Q: What surface does this antibody Fv cover on its target, an XRE family transcriptional regulator from Campylobacterales?

The target sequence is: MKDIENLNKDYVQNLYITIGKNVKKIREEKKVSQLALAQAIGHKSVTVISCCEICYKNYHFNIEHLAKIAYVLDVDIEDFFKIK

The starting Fv is: VH: EVQLVESGGGLVQPGGSLRLSCAASGFTFSLYLMNWVRQAPGKGLEWVGEIADEDLGYTTHYAESVKGRFTISRDDSKNSLYLQMNSLKTEDTAVYYCARLDMVERGLNPHLAGLDPWGQGTTVTVSS VL: DIVMTQTPLSLSVTPGQPASISCKSSQSLLNTNGKDMLNWVLQKPGQSPQRLIYENTTRSSGVPDRFSGSGSGTDFTLKISRVEAEDVGVYYCMQTFTLHTFGQGTKLEIK

Folding the sequences together gives this model.
Amino acid sequence: MKDIENLNKDYVQNLYITIGKNVKKIREEKKVSQLALAQAIGHKSVTVISCCEICYKNYHFNIEHLAKIAYVLDVDIEDFFKIK
Amino acid sequence: EVQLVESGGGLVQPGGSLRLSCAASGFTFSLYLMNWVRQAPGKGLEWVGEIADEDLGYTTHYAESVKGRFTISRDDSKNSLYLQMNSLKTEDTAVYYCARLDMVERGLNPHLAGLDPWGQGTTVTVSS
Amino acid sequence: DIVMTQTPLSLSVTPGQPASISCKSSQSLLNTNGKDMLNWVLQKPGQSPQRLIYENTTRSSGVPDRFSGSGSGTDFTLKISRVEAEDVGVYYCMQTFTLHTFGQGTKLEIK
Repeated sequence: MKDIENLNKDYVQNLYITIGKNVKKIREEKKVSQLALAQAIGHKSVTVISCCEICYKNYHFNIEHLAKIAYVLDVDIEDFFKIK
Repeated sequence: EVQLVESGGGLVQPGGSLRLSCAASGFTFSLYLMNWVRQAPGKGLEWVGEIADEDLGYTTHYAESVKGRFTISRDDSKNSLYLQMNSLKTEDTAVYYCARLDMVERGLNPHLAGLDPWGQGTTVTVSS
Repeated sequence: DIVMTQTPLSLSVTPGQPASISCKSSQSLLNTNGKDMLNWVLQKPGQSPQRLIYENTTRSSGVPDRFSGSGSGTDFTLKISRVEAEDVGVYYCMQTFTLHTFGQGTKLEIK
């Protein structure tokens, strides 16, 4: 097994940023507003989508968010993890 | 009209406690993140902390200078924001403002538009 | 923590003349949407703070067009094209990129 102390300390934060960017990209390609997406996955405000897309104050999408977003946008959940 | 009104300020001795309130009106309070900012006499503005809405789990963040001593809470049914201040120090003497983190939607994207509005402030004096 | 540094800390201006306030951040404020998370706040004498400009260049409702923001990344400028008596107060830059951090403030006075 690799030594976890050799992992770049920013690796996980950069992964959250990548996920946020991918959610935004796919949402915009589908022409869905942040509020519409938030409501479609059971939230009343835009705050989850808005904050997690840009990692405001280290907010980030969790697995439940990503599963619901993938379902309602009709994409594969792994699409949010792709580096492009 | 969108309004924030702070209350609960007063004179307190070092080591004491005080609870500030902020009453909101004219907007749907439960949909916004809320902030406390303070200003010591003759000094600049200092952010104190932020509390998220229910959708973000009411998560709180604090300035290092107040961590462990101050607690932000909210009651969405009463449109009210609170700041519980414990273990008060003389350097906590300030005017305390509540402020809304504004979100402006344009097209497909909202924009984080900083703090607007601000309340009128309530004065806390920590002195022997 | 993002440090916000304002210059000058005090500015005395003849009415009708321009004014310029610099704000520098210790790291980039550009978010993943390509917006600078930089705001300008004015506190007039005896009043609570009020938002002037958000996302560096967008004026709040009711703010006169003589106020403008410019710059990007780490270097920002607030300009007042023609200073009026009502513009007196302390101007703060504020970042909302991570938490909130204010500059020290710039006191604007009329000569």

A: It covers a patch of helices and loops, including K21 to Q34 and H43 to Y59, where lysines mingle with small polar and hydrophobic side chains. Every structure and binding outcome here comes from computation, with nothing measured. Binder residues are marked HC for heavy chain or LC for light chain, and unmarked residues belong to the target. Numbering runs sequentially along each chain.

Q: The first step is LC T32→Y. What is its expected effect on binding?

A: LC T32, in CDR-L1, rests against K21. The substitution is expected to have essentially no effect. Tyrosine also reaches I17 and I54, but the wider contact brings no evident benefit, so the starting design remains the current lead.

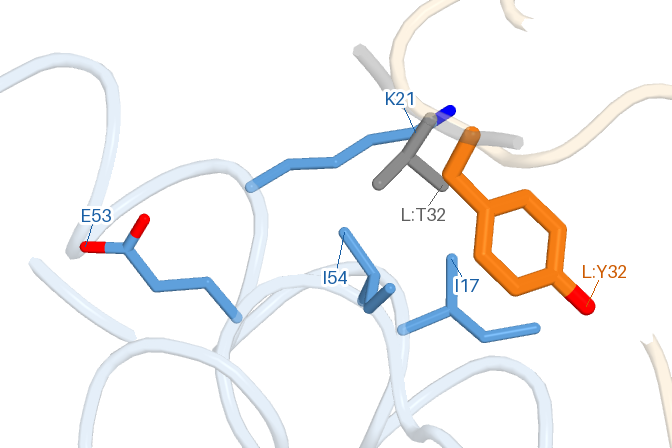
LC T32→Y near I17, K21, E53 and I54, with the old side chain gray, the new one orange and target residues blue. Only one of the repeated predictions is pictured each time, with dashes for its possible hydrogen bonds; some don't hold up in repeat predictions, and the text doesn't count them.

Q: If we introduce HC N35→W, should we expect the binder to improve?

A: HC N35, in CDR-H1, makes no consistent target contact. Expect a decline. Tryptophan only grazes Y56, while LC H100 settles against Y56 and K57. The large ring may crowd neighbouring binder residues.

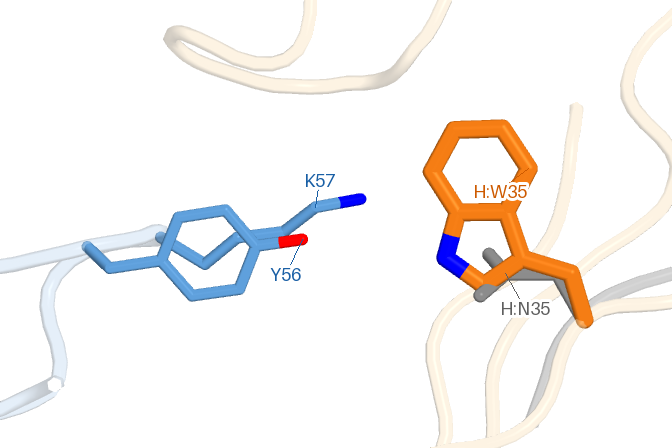
HC N35→W near target Y56 and K57.

Q: Should I expect LC L30→I to leave binding intact, or change it?

A: LC L30, in CDR-L1, has no lasting contact with the target. Binding is predicted to stay intact. Isoleucine makes none either, which probably explains the indifference.

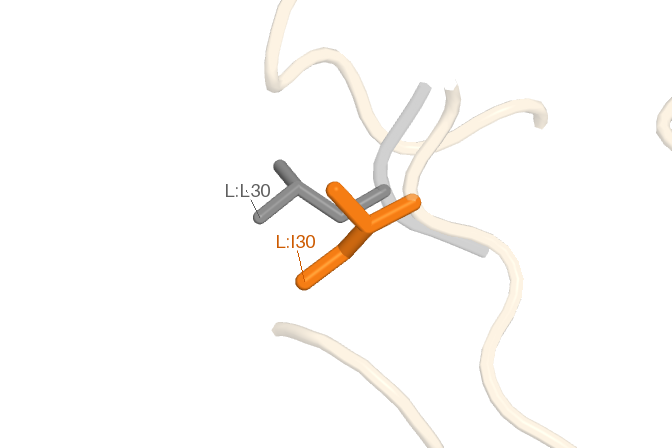
LC L30→I, with no target residue close enough to draw.

Q: What effect is expected from LC N31→D?

A: LC N31, in the same loop, just brushes I54. No real effect is expected. Aspartate remains equally marginal, and new hydrogen bonds from HC N109 to Q34 and LC N33 to K24 bring no net gain.

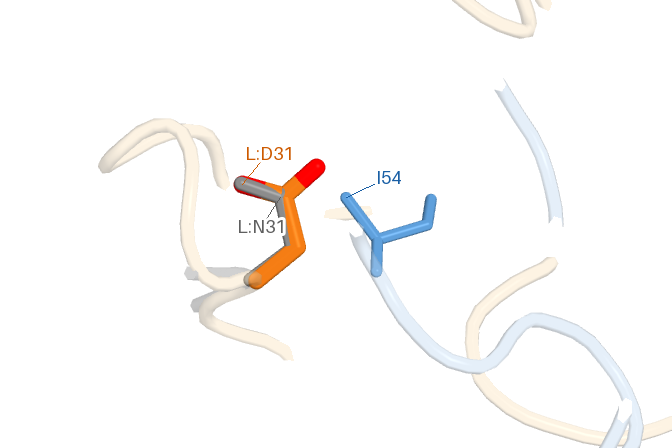
LC N31→D beside target I54.

Q: Would HC D53→T improve the binder?

A: HC D53, in CDR-H2, hydrogen-bonds to S45 and T47 and lies against T47. A decline is predicted. Threonine keeps the T47 interactions but loses S45, and HC L31 and HC E50 stop packing against K44 and K57, respectively. A carboxylate seems better suited to bridging the target's neighbouring hydroxyls.

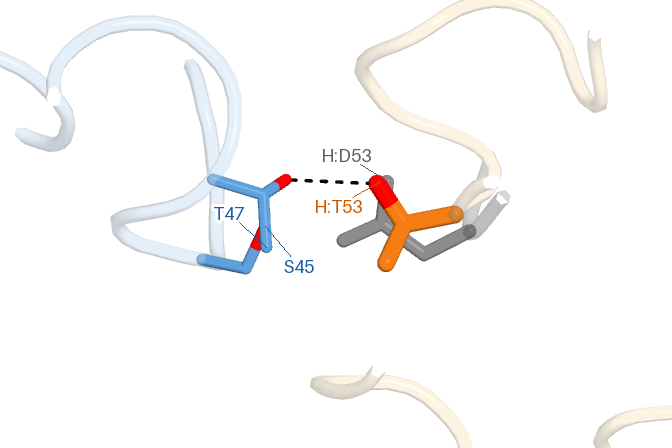
HC D53→T with target S45 and T47.

Q: Does HC D55→E leave binding as it is, or change it?

A: HC D55 sits against H43 and hydrogen-bonds to H43, S45 and the backbone of K44 and S45. Expect a change for the worse. Glutamate still touches H43 but loses those bonds, and the salt bridges from HC E50 to K57 and HC E54 to K44 disappear. The charge is unchanged, so the extra length probably spoils the fit.

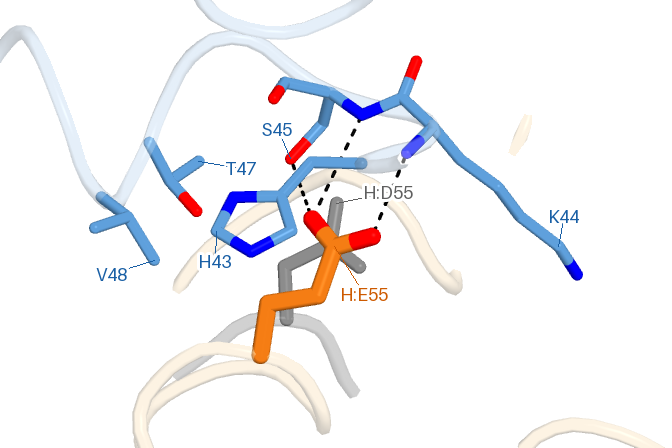
HC D55→E near target H43, K44 and S45.

Q: How is LC T98→G expected to affect binding?

A: LC T98, in CDR-L3, has no stable target contact. The substitution is expected to enhance binding, and this variant becomes the current lead. The glycine backbone hydrogen-bonds to K57, perhaps because removing the side chain lets the loop adjust.

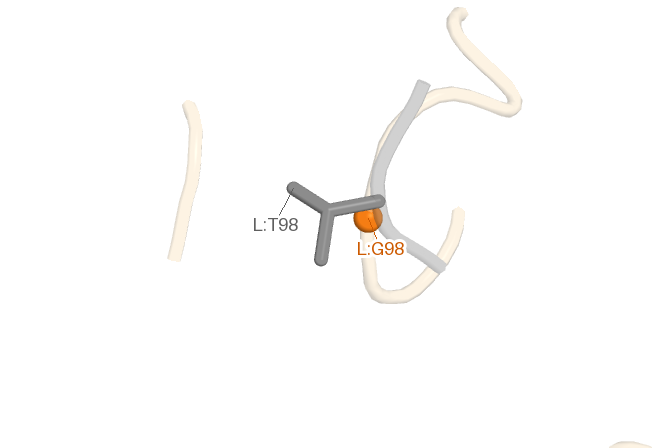
LC T98→G, with no target residue near enough to show.

Q: If we introduce HC L56→E, should we expect improvement?

A: HC L56, in CDR-H2, nestles among T47, V48, C51 and Y59. Expect a steep decline. The variant has no reliably predicted placement on the target, so its contacts are unknown. Burying a charge in this largely nonpolar patch is a likely cause.

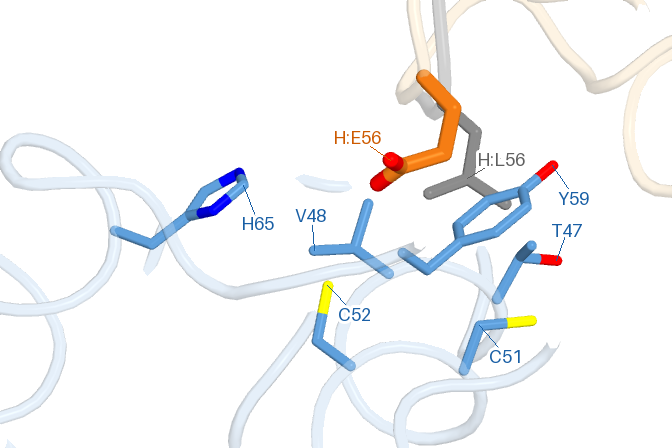
HC L56→E near target T47, V48, C51 and Y59.

Q: Should HC E50→W preserve binding or alter it?

A: HC E50, also in CDR-H2, lies against Y56 and K57, with a hydrogen bond to the former and a salt bridge to the latter. Predicted binding changes greatly for the worse. Tryptophan keeps only the packing against K57, and HC L56 loses C51. New hydrogen bonds elsewhere apparently cannot replace an acid that serves both target residues.

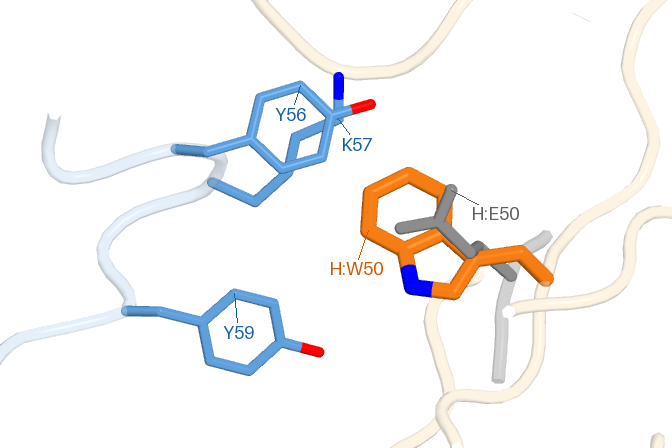
HC E50→W with target Y56, K57 and Y59.

Q: What is the expected effect of HC L112→K?

A: HC L112, in CDR-H3, leans on Y56. The substitution is expected to diminish binding. Lysine still touches Y56, and HC N109 gains a hydrogen bond to K24, so the contacts do not explain the decline. A positive charge may be unwelcome on this lysine-rich surface.

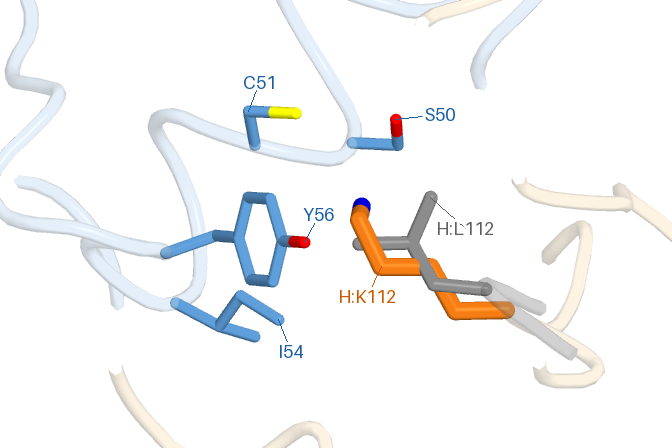
HC L112→K near target S50, C51, I54 and Y56.

Q: Would the binder improve with LC T32→F?

A: The current lead still has LC T32 against K21. Expect a decline. Phenylalanine touches I17, K21 and I54, just as tyrosine does without penalty, so these contacts cannot account for it. The missing hydroxyl could matter, though this variant also carries LC G98. Neither ring helps.

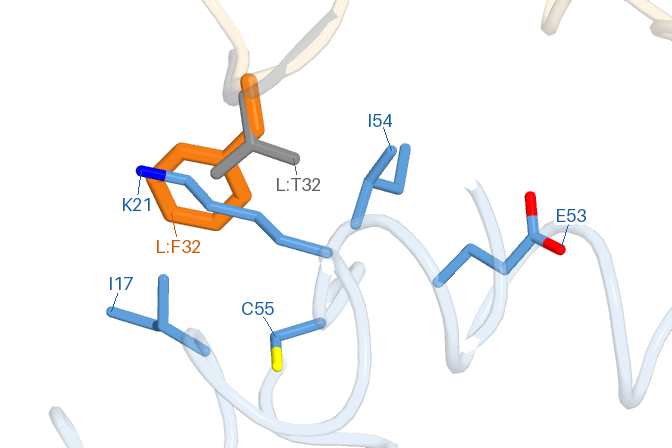
LC T32→F near target I17, K21, E53 and I54.

Q: Should I expect HC L108→Y to change binding or leave it intact?

A: HC L108, in CDR-H3, touches K31 and S33 and pairs backbone to backbone with Q34. Expect binding to remain intact. Tyrosine keeps that packing, while its backbone bonds to R27 in place of Q34, and HC D55 loses its bond to H43. Either side chain seems able to cover this spot, and leucine stays.

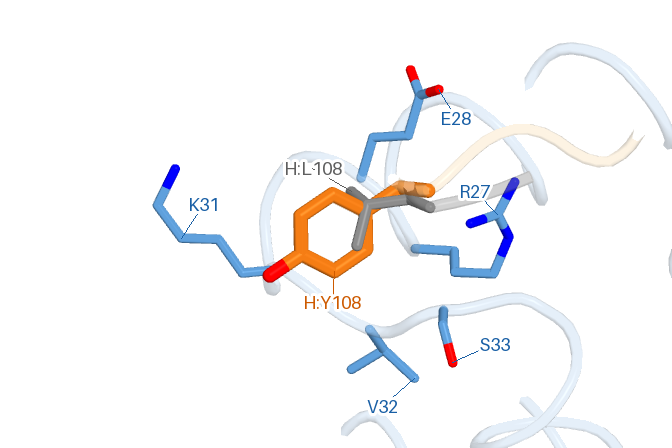
HC L108→Y near target R27, K31 and S33.

Q: What should LC H100→T do to binding?

A: In the current lead, LC H100 of CDR-L3 hydrogen-bonds to Y56 and K57. The substitution is expected to enhance binding and is carried forward. Threonine keeps only the K57 bond, while HC N109 gains contact with Q34, LC N33 bonds to K24 and HC H61 leaves K57. A smaller polar residue may let the interface settle more comfortably.

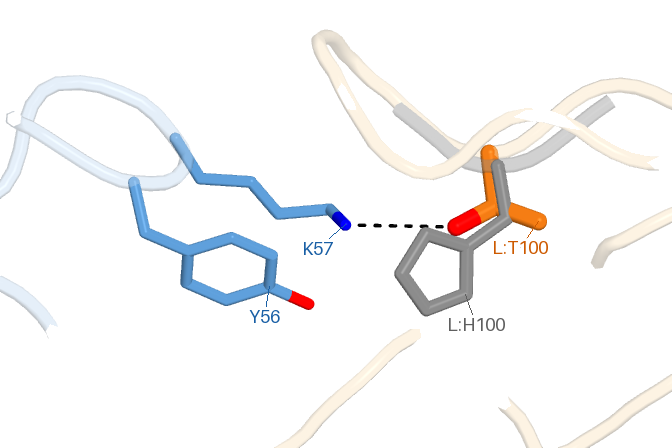
LC H100→T with target Y56 and K57.

Q: If we introduce LC N33→Y, is improvement expected?

A: LC N33, in CDR-L1, touches K24 and I54 and hydrogen-bonds to K24. Expect no meaningful change, so asparagine stays. Tyrosine adds packing against E53 and bonds to Q34 and E53, but the K24 bond goes, as does the packing of HC N109 against Q34. The gains and losses plausibly cancel.

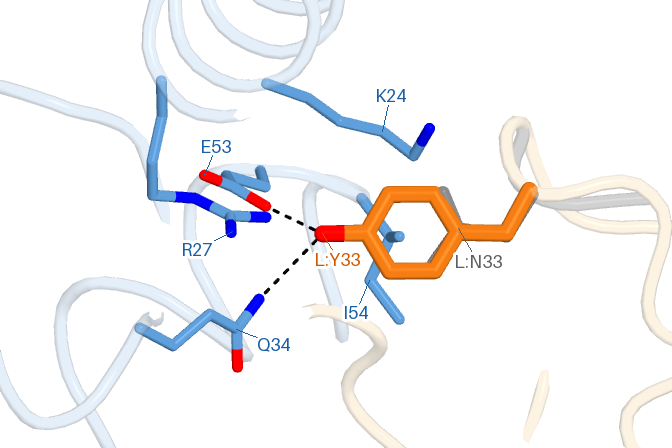
LC N33→Y near target K24, Q34, E53 and I54.

Q: Does HC L56→F leave binding intact, or change it?

A: HC L56 still occupies the patch formed by T47, V48, C51 and Y59. The predicted change is for the worse. Phenylalanine retains these contacts and adds C52, but LC M37 loses its contact with Y56. Taken with the glutamate result, this suggests the site needs both nonpolar character and something near leucine's size.

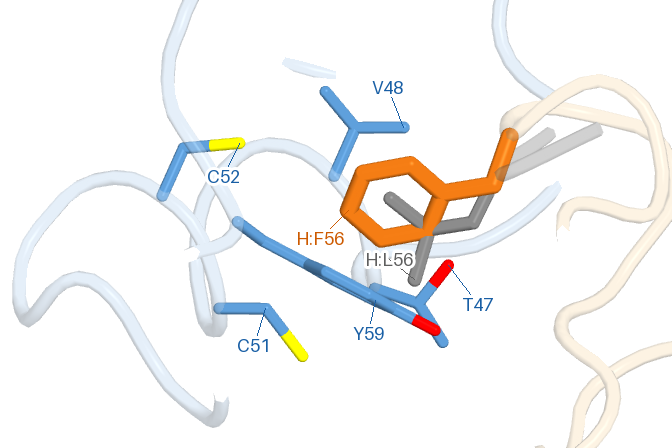
HC L56→F among target T47, V48, C51, C52 and Y59.

Q: What is the expected effect of LC G98→M?

A: LC G98 bonds to K57 through its backbone. Methionine is expected to diminish binding. It makes no persistent target contact, and LC L99 also loses its hold on K57. Since neither threonine nor methionine makes the backbone bond, it probably depends on glycine's small size or flexibility.

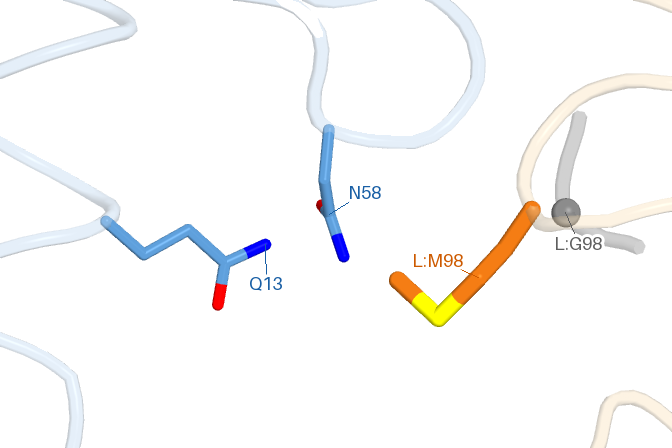
LC G98→M near target Q13 and N58.

Q: Should we expect the binder to improve with HC P110→F?

A: HC P110, in CDR-H3, rests on Q34 and V46. Improvement is expected, and the substitution joins the current lead. Phenylalanine keeps the V46 contact and hydrogen-bonds to Q34 through its backbone. HC N109 takes over bonding to K24 from LC N33, which also leaves I54, and HC H61 returns to K57. Proline lacks a backbone NH, so the gain may owe as much to freeing the backbone as to adding the ring.

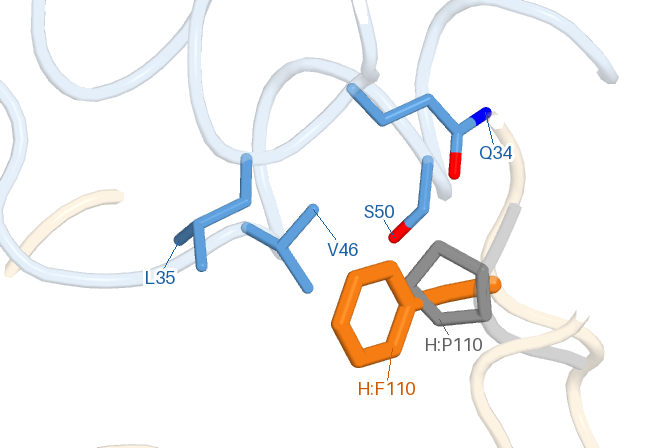
HC P110→F near target Q34, L35, V46 and S50.

Q: Which design ranks highest overall?

A: The one combining LC T98→G, LC H100→T and HC P110→F. Its predicted binding is far better than that of the starting design, and its interface is modelled with confidence.

Its sequence is: VH: EVQLVESGGGLVQPGGSLRLSCAASGFTFSLYLMNWVRQAPGKGLEWVGEIADEDLGYTTHYAESVKGRFTISRDDSKNSLYLQMNSLKTEDTAVYYCARLDMVERGLNFHLAGLDPWGQGTTVTVSS VL: DIVMTQTPLSLSVTPGQPASISCKSSQSLLNTNGKDMLNWVLQKPGQSPQRLIYENTTRSSGVPDRFSGSGSGTDFTLKISRVEAEDVGVYYCMQTFGLTTFGQGTKLEIK

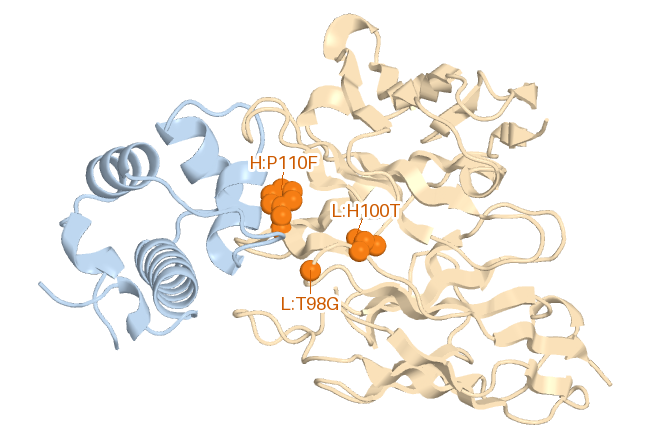
The whole final complex, with the target pale blue, the binder pale orange and side chains that differ from the start as orange spheres.

Q: What does this target want from a binder?

A: The predictions favor a closely fitted CDR-H2. That means glutamate at HC 50 for Y56 and K57, short aspartates at HC 53 and HC 55 for the polar stretch from H43 to T47, and leucine at HC 56 for the patch around V48 and C51.

In CDR-H3, they favor leucine over lysine at HC 112 against Y56, and phenylalanine over proline at HC 110, where the backbone can bond to Q34. In CDR-L3, they favor small residues that hydrogen-bond to K57: glycine at LC 98 and threonine at LC 100. HC 108 tolerates tyrosine, and CDR-L1 accepts several substitutions without benefit.

The predictions argue most strongly against an acid at HC 56 or tryptophan at HC 50. They also disfavor a longer acid at HC 55, extra bulk at HC 35, HC 56 or LC 98, and phenylalanine at LC 32. On this surface, they reward well-placed polar groups and a snug fit more than simply touching additional residues.